# Mutational analysis of a minibinder against a DUF3848 domain-containing protein

## Target site and starting design

One aspartate on a helix of this target draws more polar contacts from the starting binder than any other residue in the site. Around it lie further acidic residues, and beside them a nonpolar surface, so a binder here has to satisfy two kinds of chemistry at once. The target is a DUF3848 domain-containing protein from Eubacteriales, and the binder is a 63-residue minibinder. Every structure and every binding effect below comes from calculation; none was measured in the laboratory.

Target sequence: MTNEEMMRQLYERMAAEQQKYKAWLLEQPPNVILDNACKYTVREDIVMEMEVLKLTDAQAAALLRSRTPLADVYRAWEQAETHHMDDVRDVIEARADTVIQAEKEKGQREER

Starting binder sequence: MASAAERARRERRRRLRRQWRERLPELVREFKREIDDDGLDISSEGALEFIIDDYEEFYRRYF

The aspartate is Asp45 of the target. In the starting model it forms salt bridges with Arg17 and Arg21 on the binder's helix 1, and hydrogen bonds with Tyr55 and Tyr59 on helix 2. The nonpolar surface centres on the target's Leu34, with Leu26, Pro30, Ile33 and Ala37 nearby. Binder residues Val28 and Phe31 from helix 1, and Ala47, Leu48, Phe50 and Ile51 from helix 2, cover it. Each variant below is compared with the template, meaning the best design so far.

## p.Ser44Glu + p.Tyr55Ile

Under p.Ser44Glu + p.Tyr55Ile, predicted affinity for the target goes down sharply. Both mutations are on helix 2. In the template, the binder's Ser44 touches the target's Leu26 and hydrogen-bonds to the backbone of Gln28, while Tyr55 packs against Thr41, Glu44, Asp45 and Met48 and hydrogen-bonds to Asp45. The model gives no reliable placement for the variant, so its new contacts cannot be read. Isoleucine cannot replace the tyrosine's hydrogen bond, which may contribute, but the two mutations are not separated. The template is unchanged.

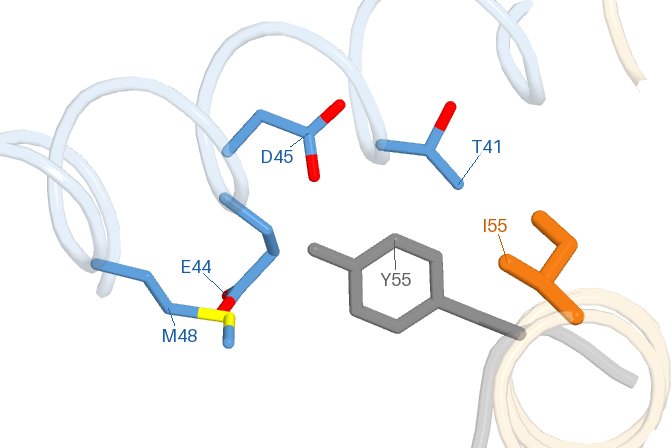
Close-up of p.Tyr55Ile laid onto the earlier design's pose, with the old side chain in gray, the new one in orange and target residues Thr41, Glu44, Asp45 and Met48 in blue. Each close-up shows one of several predicted models, with close polar atoms joined by dashes; some don't hold up in repeat predictions, and the text doesn't count them.

## p.Arg21Gln

Against the template, p.Arg21Gln likely ties on binding. Arg21, on helix 1, packs against the target's Val42 and Trp77 and forms a salt bridge with Asp45. Glutamine keeps only the contact with Trp77. Elsewhere, the binder's Arg13 gains a salt bridge with the target's Glu49, and Trp20 gains a hydrogen bond to Thr41. These gains may offset the charge lost at position 21. The mutation is not carried forward.

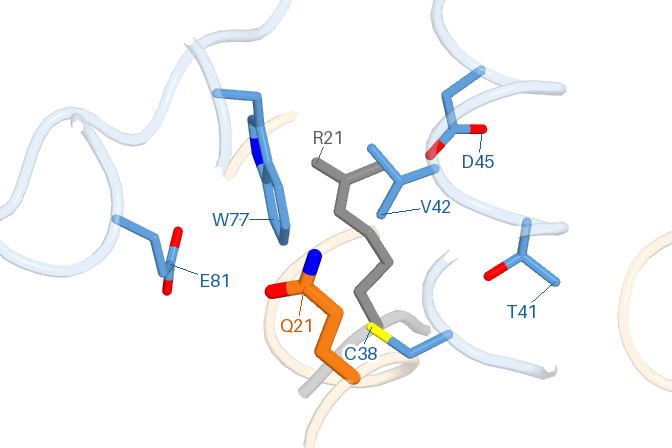
Close-up of p.Arg21Gln, with target residues Cys38, Thr41, Val42, Asp45, Trp77 and Glu81.

## p.Arg21Tyr

The p.Arg21Tyr variant binds the target about equally, probably. The template still has arginine here, with its salt bridge to the target's Asp45 and its packing on Val42 and Trp77. Tyrosine packs against Cys38 and Val42 instead, and hydrogen-bonds to the backbone of Val42. The aromatic ring and hydroxyl group seem able to stand in for the lost charge. The template again stays as it was.

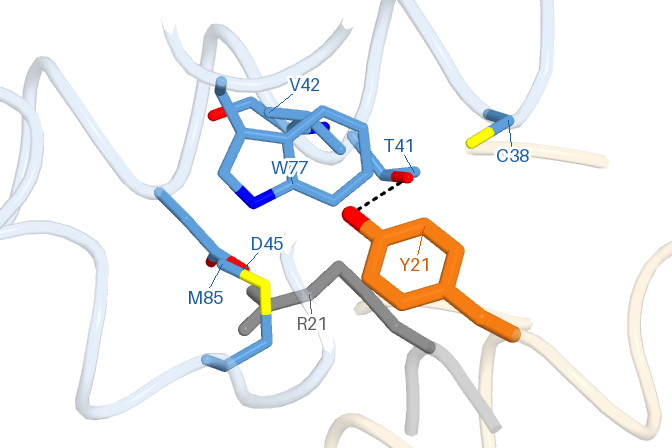
Close-up of p.Arg21Tyr, with target residues Cys38, Thr41, Val42, Asp45, Trp77 and Met85.

## p.Arg9Glu + p.Asp36Asn + p.Tyr55Arg

Checked in silico, p.Arg9Glu + p.Asp36Asn + p.Tyr55Arg looks like a plain binder upgrade. Position 9, on helix 1, has no lasting target contact before or after. At position 36, also on helix 1, the aspartate makes none, whereas asparagine hydrogen-bonds to the target's Asn31. On helix 2, Arg55 gives up tyrosine's broader packing but keeps Thr41 and forms a salt bridge with Asp45. The binder's Trp20 loses its packing on Thr41, and Ala47 its packing on Leu34. A positive charge facing Asp45 is a plausible benefit, though the three mutations cannot be credited separately. All three enter the new template.

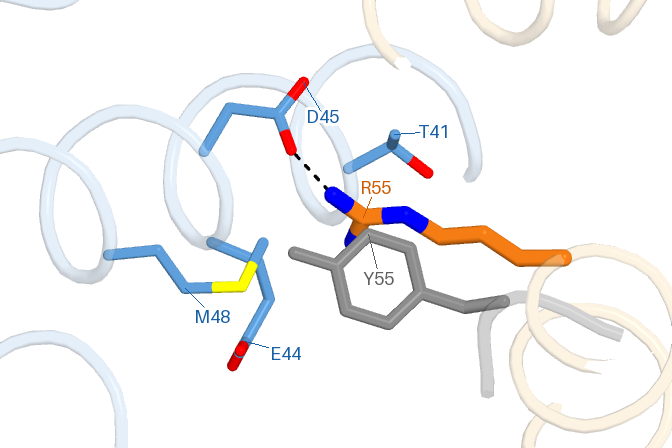
Close-up of p.Tyr55Arg, with target residues Thr41, Glu44, Asp45 and Met48.

## p.Phe31Lys

Under p.Phe31Lys, predicted affinity for the target goes down by a large margin. Phe31 lies on helix 1 and packs against the target's Leu34. With lysine there, the calculation no longer settles on a trustworthy complex. The likely reason is polarity: a charged side chain is a poor substitute for an aromatic ring against leucine. This is a single mutation, so the predicted loss belongs to position 31. The template keeps phenylalanine.

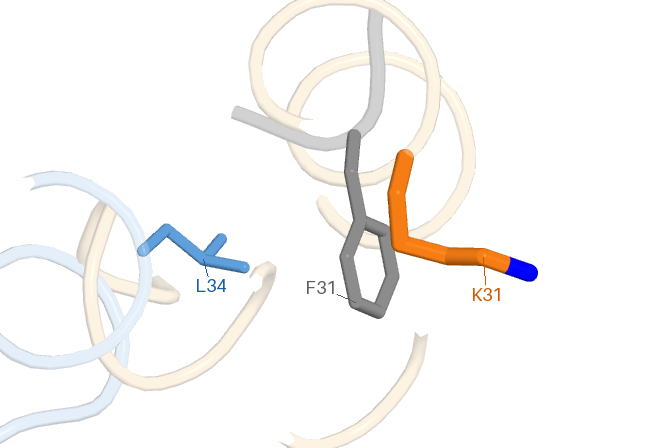
Close-up of p.Phe31Lys laid onto the earlier design's pose, with target residue Leu34.

## p.Arg18Tyr + p.Ile35Val

Against the template, p.Arg18Tyr + p.Ile35Val likely loses heavily on binding. Both positions are on helix 1. Arg18 forms a salt bridge with the target's Asp86, and Ile35 has only light contact with Pro30, Asn31 and Leu34. No dependable interface is modelled for the variant. Tyrosine cannot supply the positive charge that pairs with Asp86, which may matter more than the small trim from isoleucine to valine, but the pair was tested only together. Neither mutation is kept.

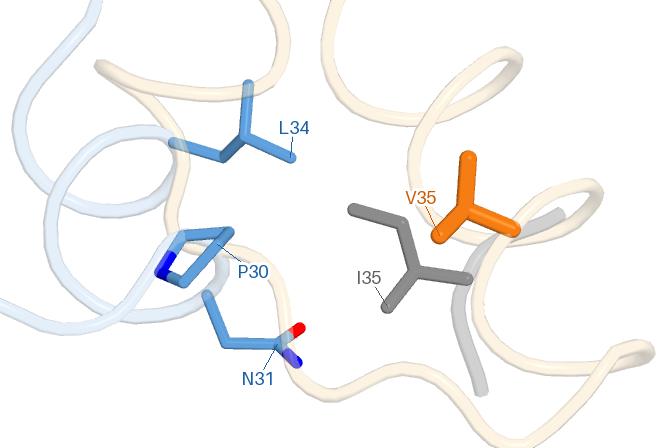
Close-up of p.Ile35Val laid onto the earlier design's pose, with target residues Pro30, Asn31 and Leu34.

## p.Ser44Leu

The p.Ser44Leu variant binds the target much worse, probably. Ser44, at the start of the binder's second helix region, hydrogen-bonds to the backbone of the target's Gln28 in the current template. Leucine cannot make that bond, and the variant's position on the target is too uncertain to show what it does instead. Leucine is also much bulkier than serine, and that added size is one possible cause. The template retains serine.

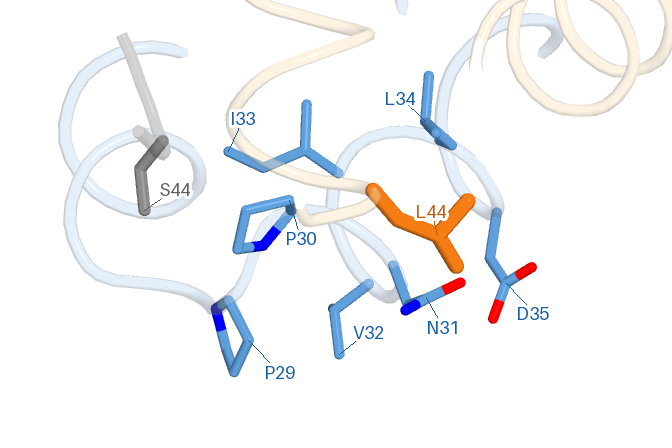
Close-up of p.Ser44Leu laid onto the earlier design's pose, with target residues Pro29, Pro30, Asn31, Val32, Ile33, Leu34 and Asp35.

## p.Val28Phe + p.Ser44Val + p.Phe50Tyr

Checked in silico, p.Val28Phe + p.Ser44Val + p.Phe50Tyr looks like a severe binder downgrade. Val28 on helix 1 packs against the target's Leu34, which Phe50 on helix 2 touches only lightly. Ser44 holds its hydrogen bond to the backbone of Gln28. The variant yields no interpretable interface. All three replacements are larger than the originals, so crowding is a reasonable suspicion, but the result does not show which one is responsible. The template does not change.

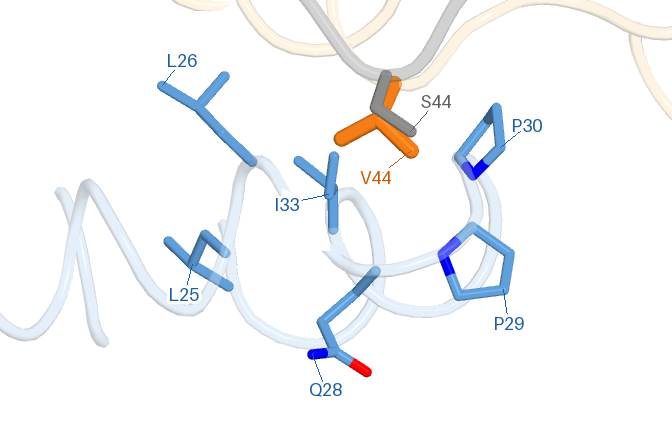
Close-up of p.Ser44Val laid onto the earlier design's pose, with target residues Leu25, Leu26, Gln28, Pro29, Pro30 and Ile33.

## p.Arg17Phe + p.Leu24Ile + p.Arg55Glu

Under p.Arg17Phe + p.Leu24Ile + p.Arg55Glu, predicted affinity for the target goes down steeply. In the template, the binder's Arg17 packs on Asp45 and forms a salt bridge with the target's Glu49. Leu24, also on helix 1, packs on Ala37 and Cys38. Arg55 on helix 2 packs on Thr41 and pairs with Asp45. The variant's binding arrangement is left unresolved. It removes two positive charges from an acidic area and adds a negative one, a likely source of repulsion, although the share of each mutation is unknown. None is adopted.

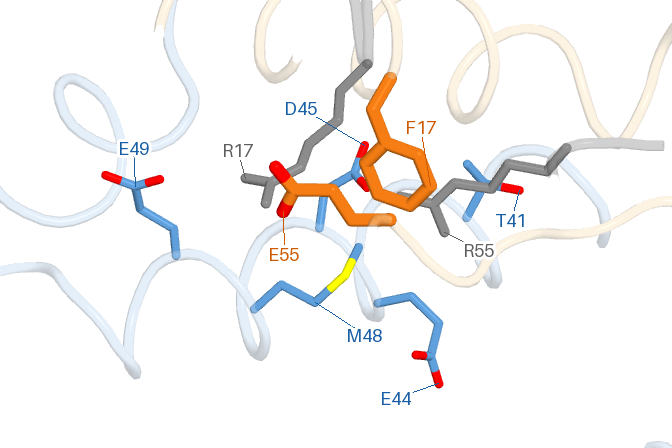
Close-up of p.Arg17Phe and p.Arg55Glu laid onto the earlier design's pose, with target residues Thr41, Glu44, Asp45, Met48 and Glu49.

## p.Leu24Lys + p.Asn36Leu

Against the template, p.Leu24Lys + p.Asn36Leu likely loses on binding, and by a wide margin. Leu24 packs against the target's Ala37 and Cys38, while Asn36, farther along helix 1, hydrogen-bonds to Asn31. The model offers no firm contacts for either replacement. Lysine puts a charge where the template has a nonpolar contact, and leucine cannot hydrogen-bond through its side chain, so both changes could hurt. The data do not divide the loss between them, and the template stands.

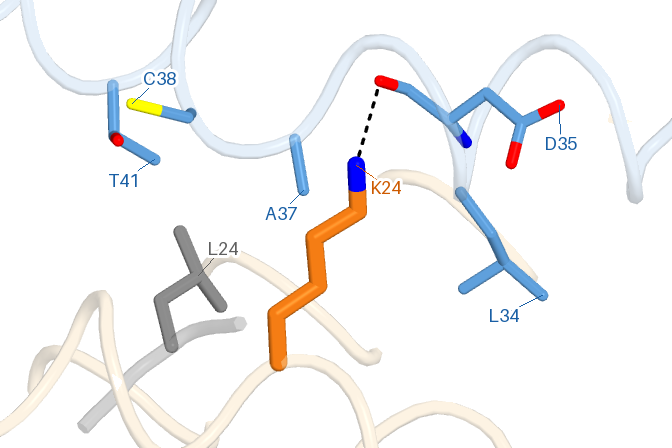
Close-up of p.Leu24Lys, with target residues Leu34, Asp35, Ala37, Cys38 and Thr41.

## p.Ala47Phe

The p.Ala47Phe variant binds the target far worse, probably. Ala47 is a small residue on helix 2, packed against the target's Pro30 and Ile33. Phenylalanine is also nonpolar, so polarity is not the obvious problem. Size is the more likely one, since an aromatic ring needs far more room than a methyl group. The predicted complex is too unsettled to show where the ring would go. As the only mutation, p.Ala47Phe accounts for the change, and alanine stays in the template.

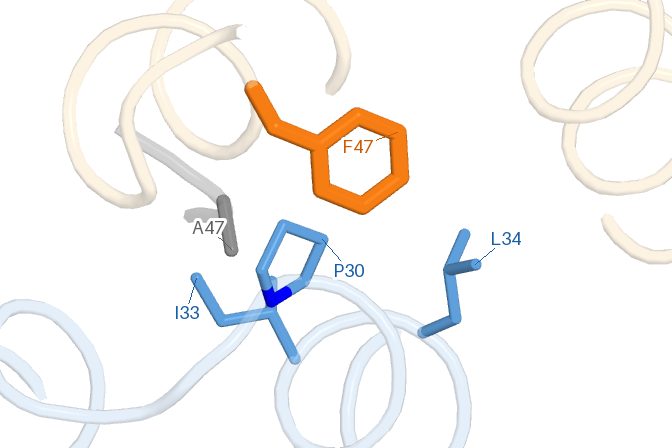
Close-up of p.Ala47Phe, with target residues Pro30, Ile33 and Leu34.

## p.Leu48Tyr

Checked in silico, p.Leu48Tyr looks like a major binder downgrade. Leu48 is one of the best-connected residues on helix 2, packing against the target's Lys22, Leu26, Ile33 and Tyr40. No stable set of contacts emerges once tyrosine replaces it. Tyrosine is larger and carries a polar hydroxyl group, and either feature may disturb this mostly nonpolar contact. The effect is isolated to position 48, where the template keeps leucine.

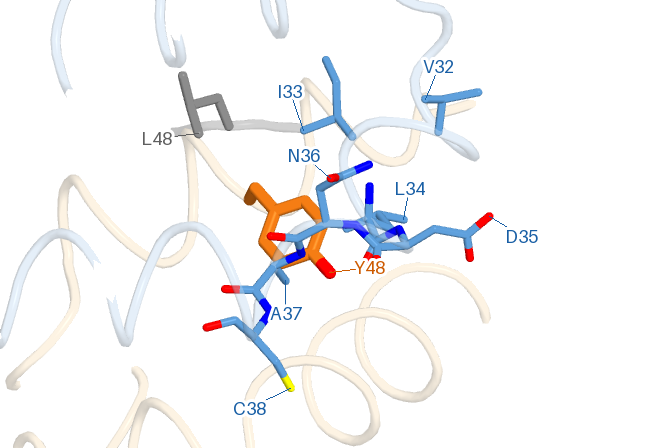
Close-up of p.Leu48Tyr laid onto the earlier design's pose, with target residues Val32, Ile33, Leu34, Asp35, Asn36, Ala37 and Cys38.

## p.Arg14Ala

Under p.Arg14Ala, predicted affinity for the target goes up plainly. Arg14, on helix 1, forms a salt bridge with the target's Glu49 but also sits near Arg89, which has the same charge. Alanine makes no lasting contact of its own, while the binder's Trp20 regains its packing on the target's Thr41. Relief from the repulsion with Arg89 may outweigh the lost salt bridge. The mutation stands alone, so the predicted gain is its own, and Ala14 joins the template.

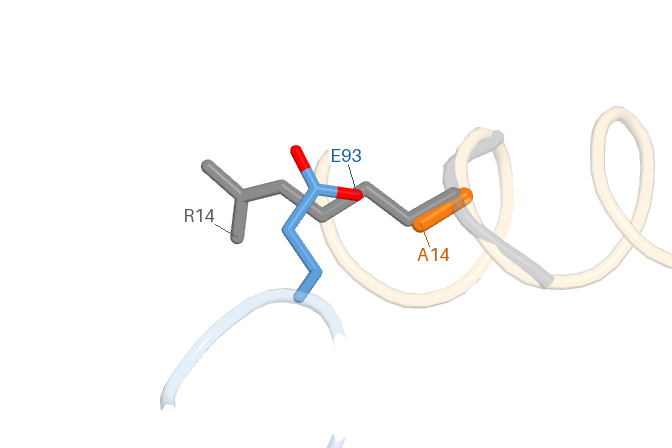
Close-up of p.Arg14Ala, with the old binder laid onto the new pose and target residue Glu93.

## p.Glu22Ile + p.Glu45Leu + p.Arg55Thr

Against the template, p.Glu22Ile + p.Glu45Leu + p.Arg55Thr likely loses on binding to a large degree. Glu22 on helix 1 has no lasting contact with the target. On helix 2, Glu45 packs against the target's Leu26, and Arg55 packs on Thr41 and forms a salt bridge with Asp45. The variant has no well-defined modelled interface. Threonine is uncharged and cannot keep the salt bridge, which may be part of the cause, but the three mutations remain entangled. The template is retained.

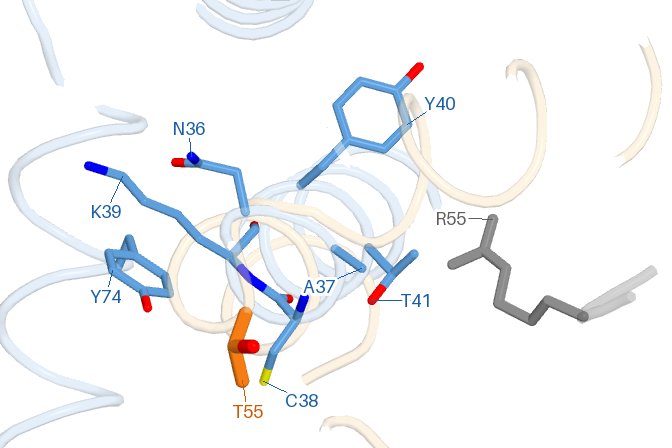
Close-up of p.Arg55Thr laid onto the earlier design's pose, with target residues Asn36, Ala37, Cys38, Lys39, Tyr40, Thr41 and Tyr74.

## p.Trp20Phe + p.Ser44Pro

The p.Trp20Phe + p.Ser44Pro variant binds the target better, probably. On helix 1, Phe20 keeps tryptophan's packing on the target's Thr41 with a smaller aromatic ring. At position 44, proline gives up the hydrogen bond to the backbone of Gln28 and packs on Leu26. Elsewhere in the binder, Ala14 gains packing on Asp87, Arg18 gains packing on Asp86, and Arg21 hydrogen-bonds to the backbone of Asp86. Lys32 loses its packing on Asn31, and Asn36 its hydrogen bond there. The added contacts around Asp86 and Asp87 may help, but the contacts do not explain why proline is accepted where leucine was not. Both mutations enter the template, with credit shared.

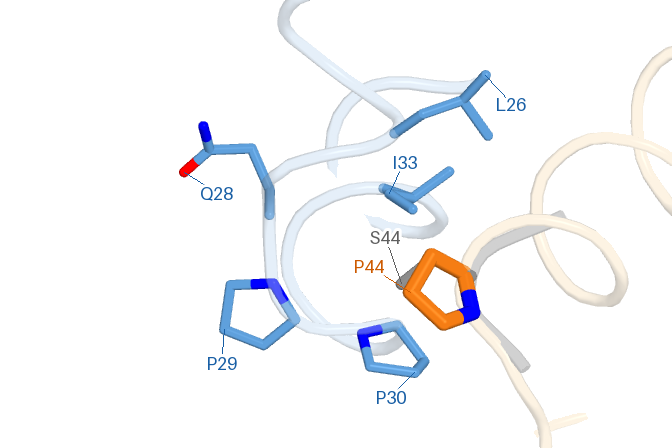
Close-up of p.Ser44Pro, with target residues Leu26, Gln28, Pro29, Pro30 and Ile33.

## p.Glu11Ala + p.Lys32Gln

Checked in silico, p.Glu11Ala + p.Lys32Gln looks like a drastic binder downgrade. Both residues are on helix 1. Glu11 has no lasting target contact, whereas Lys32 packs against the target's Leu34 and forms a salt bridge with Asp35. Glutamine is polar but uncharged, so it cannot keep that salt bridge, a probable weakness. The interface itself cannot be read for this variant, and the pair alone does not settle which mutation matters. The template remains in place.

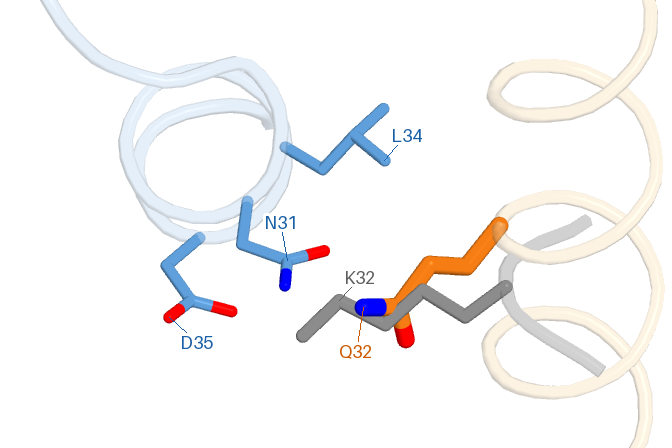
Close-up of p.Lys32Gln laid onto the earlier design's pose, with target residues Asn31, Leu34 and Asp35.

## p.Glu11Ala + p.Arg18Lys + p.Lys32Gln

Under p.Glu11Ala + p.Arg18Lys + p.Lys32Gln, predicted affinity for the target goes down greatly. The added mutation is at Arg18, which packs on the target's Asp86 and forms a salt bridge with it. Lysine keeps the positive charge, so charge loss at position 18 is not the explanation. At position 32 the charge facing Asp35 does disappear, which may weigh more. The model again fails to define a reliable complex, and the three effects cannot be separated here. Nothing is carried forward.

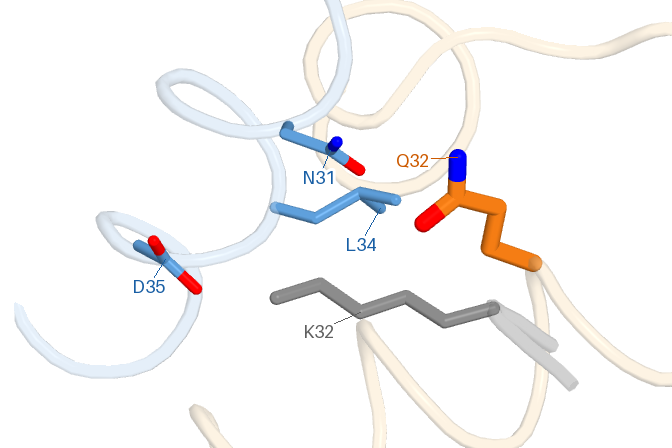
Close-up of p.Lys32Gln from the triple variant, laid onto the earlier design's pose, with target residues Asn31, Leu34 and Asp35.

## p.Met1Gly + p.Lys32Gln

Against the template, p.Met1Gly + p.Lys32Gln likely loses on binding by a wide margin. Met1 lies in the loop at the binder's start and makes no lasting contact with the target. Lys32 has its packing on Leu34 and its salt bridge with Asp35 to lose. That makes position 32 the likelier source of trouble, although this pair does not prove it. No usable new contacts are modelled, and both original residues stay in the template.

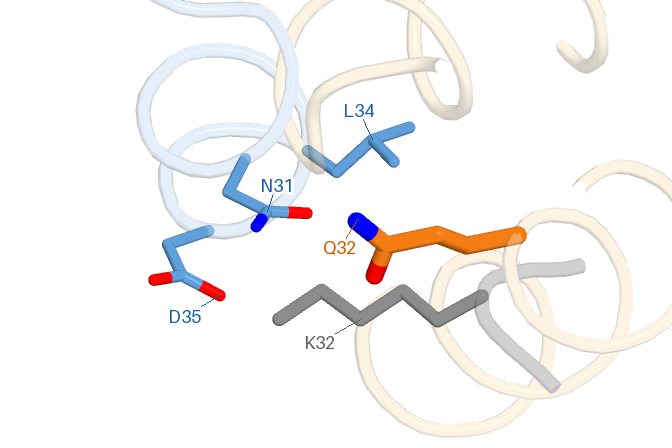
Close-up of p.Lys32Gln from the variant with p.Met1Gly, laid onto the earlier design's pose, with target residues Asn31, Leu34 and Asp35.

## p.Lys32Gln

The p.Lys32Gln variant binds the target far worse, probably. Here the mutation stands alone, and the predicted loss is still large. Lysine's packing on the target's Leu34 and its salt bridge with Asp35 are no longer modelled with any assurance. Loss of the positive charge opposite Asp35 is the simplest inference, and it is consistent with every variant carrying this mutation. The template keeps Lys32.

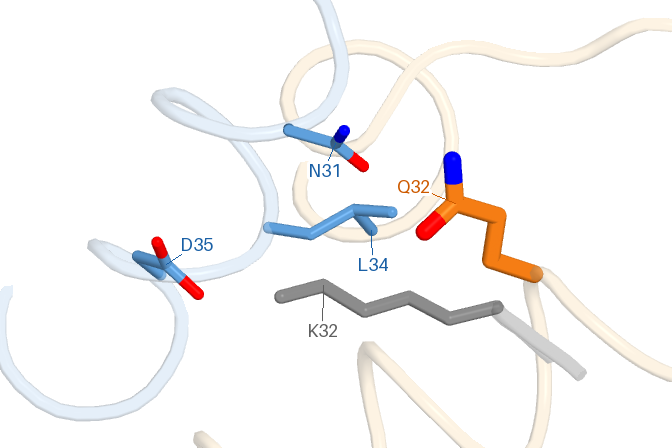
Close-up of the single mutation p.Lys32Gln laid onto the earlier design's pose, with target residues Asn31, Leu34 and Asp35.

## Best design

The best design is the template that came out of p.Trp20Phe + p.Ser44Pro. Relative to the start it carries p.Arg9Glu, p.Arg14Ala, p.Trp20Phe, p.Asp36Asn, p.Ser44Pro and p.Tyr55Arg. Its predicted binding is far better than that of the starting design, and its modelled interface is well defined.

Final binder sequence: MASAAERAERERRARLRRQFRERLPELVREFKREINDDGLDISPEGALEFIIDDREEFYRRYF

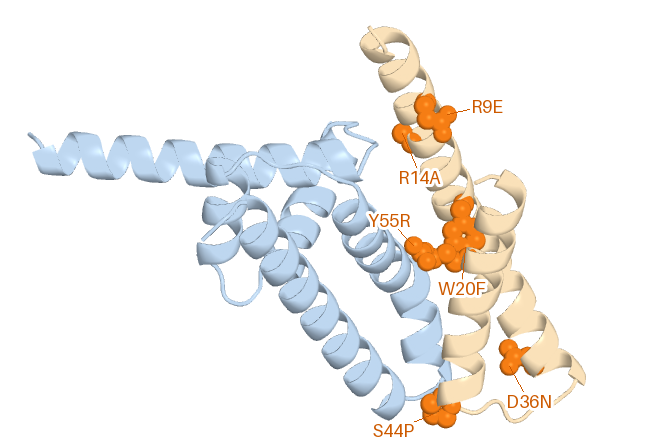
The whole final complex, with the target in pale blue, the binder in pale orange and the side chains that differ from the start as orange spheres.

## What this target wants from a binder

The predictions favor a nonpolar core over the target's Leu34, with Leu26, Pro30, Ile33, Ala37 and Tyr40 around it. In the best design, Leu24, Val28, Phe31, Ala47, Leu48, Phe50 and Ile51 form that core. Three single mutations mark its limits: position 31 favors phenylalanine over lysine, position 47 favors small alanine over phenylalanine, and position 48 favors leucine over tyrosine. Changes at positions 24, 28 and 50 also accompany large predicted losses, but only in combinations.

Around the core, the predictions favor positive charge placed opposite specific acids. Lys32 facing the target's Asp35 has the firmest support, because glutamine alone is enough for a large predicted loss. Arg17 near Asp45, Glu49 and Asp87, Arg18 at Asp86, and Arg55 at Asp45 follow the same logic, with less certainty because their mutations were always combined with others. Position 21 is more forgiving: arginine, glutamine and tyrosine come out about equal.

More positive charge is not always better. Removing Arg14, close to the target's Arg89, is predicted to help by itself, so basic residues near Arg89 deserve caution. Position 44 is selective: leucine alone is predicted to be much worse than serine, glutamate and valine appear only in losing combinations, and proline appears in a winning one alongside p.Trp20Phe. Proline is therefore a promising choice there, not a proven one. Overall, the predictions favor keeping the nonpolar core intact, matching each basic residue to a nearby acid, and avoiding bulk at position 47 and charge at position 31.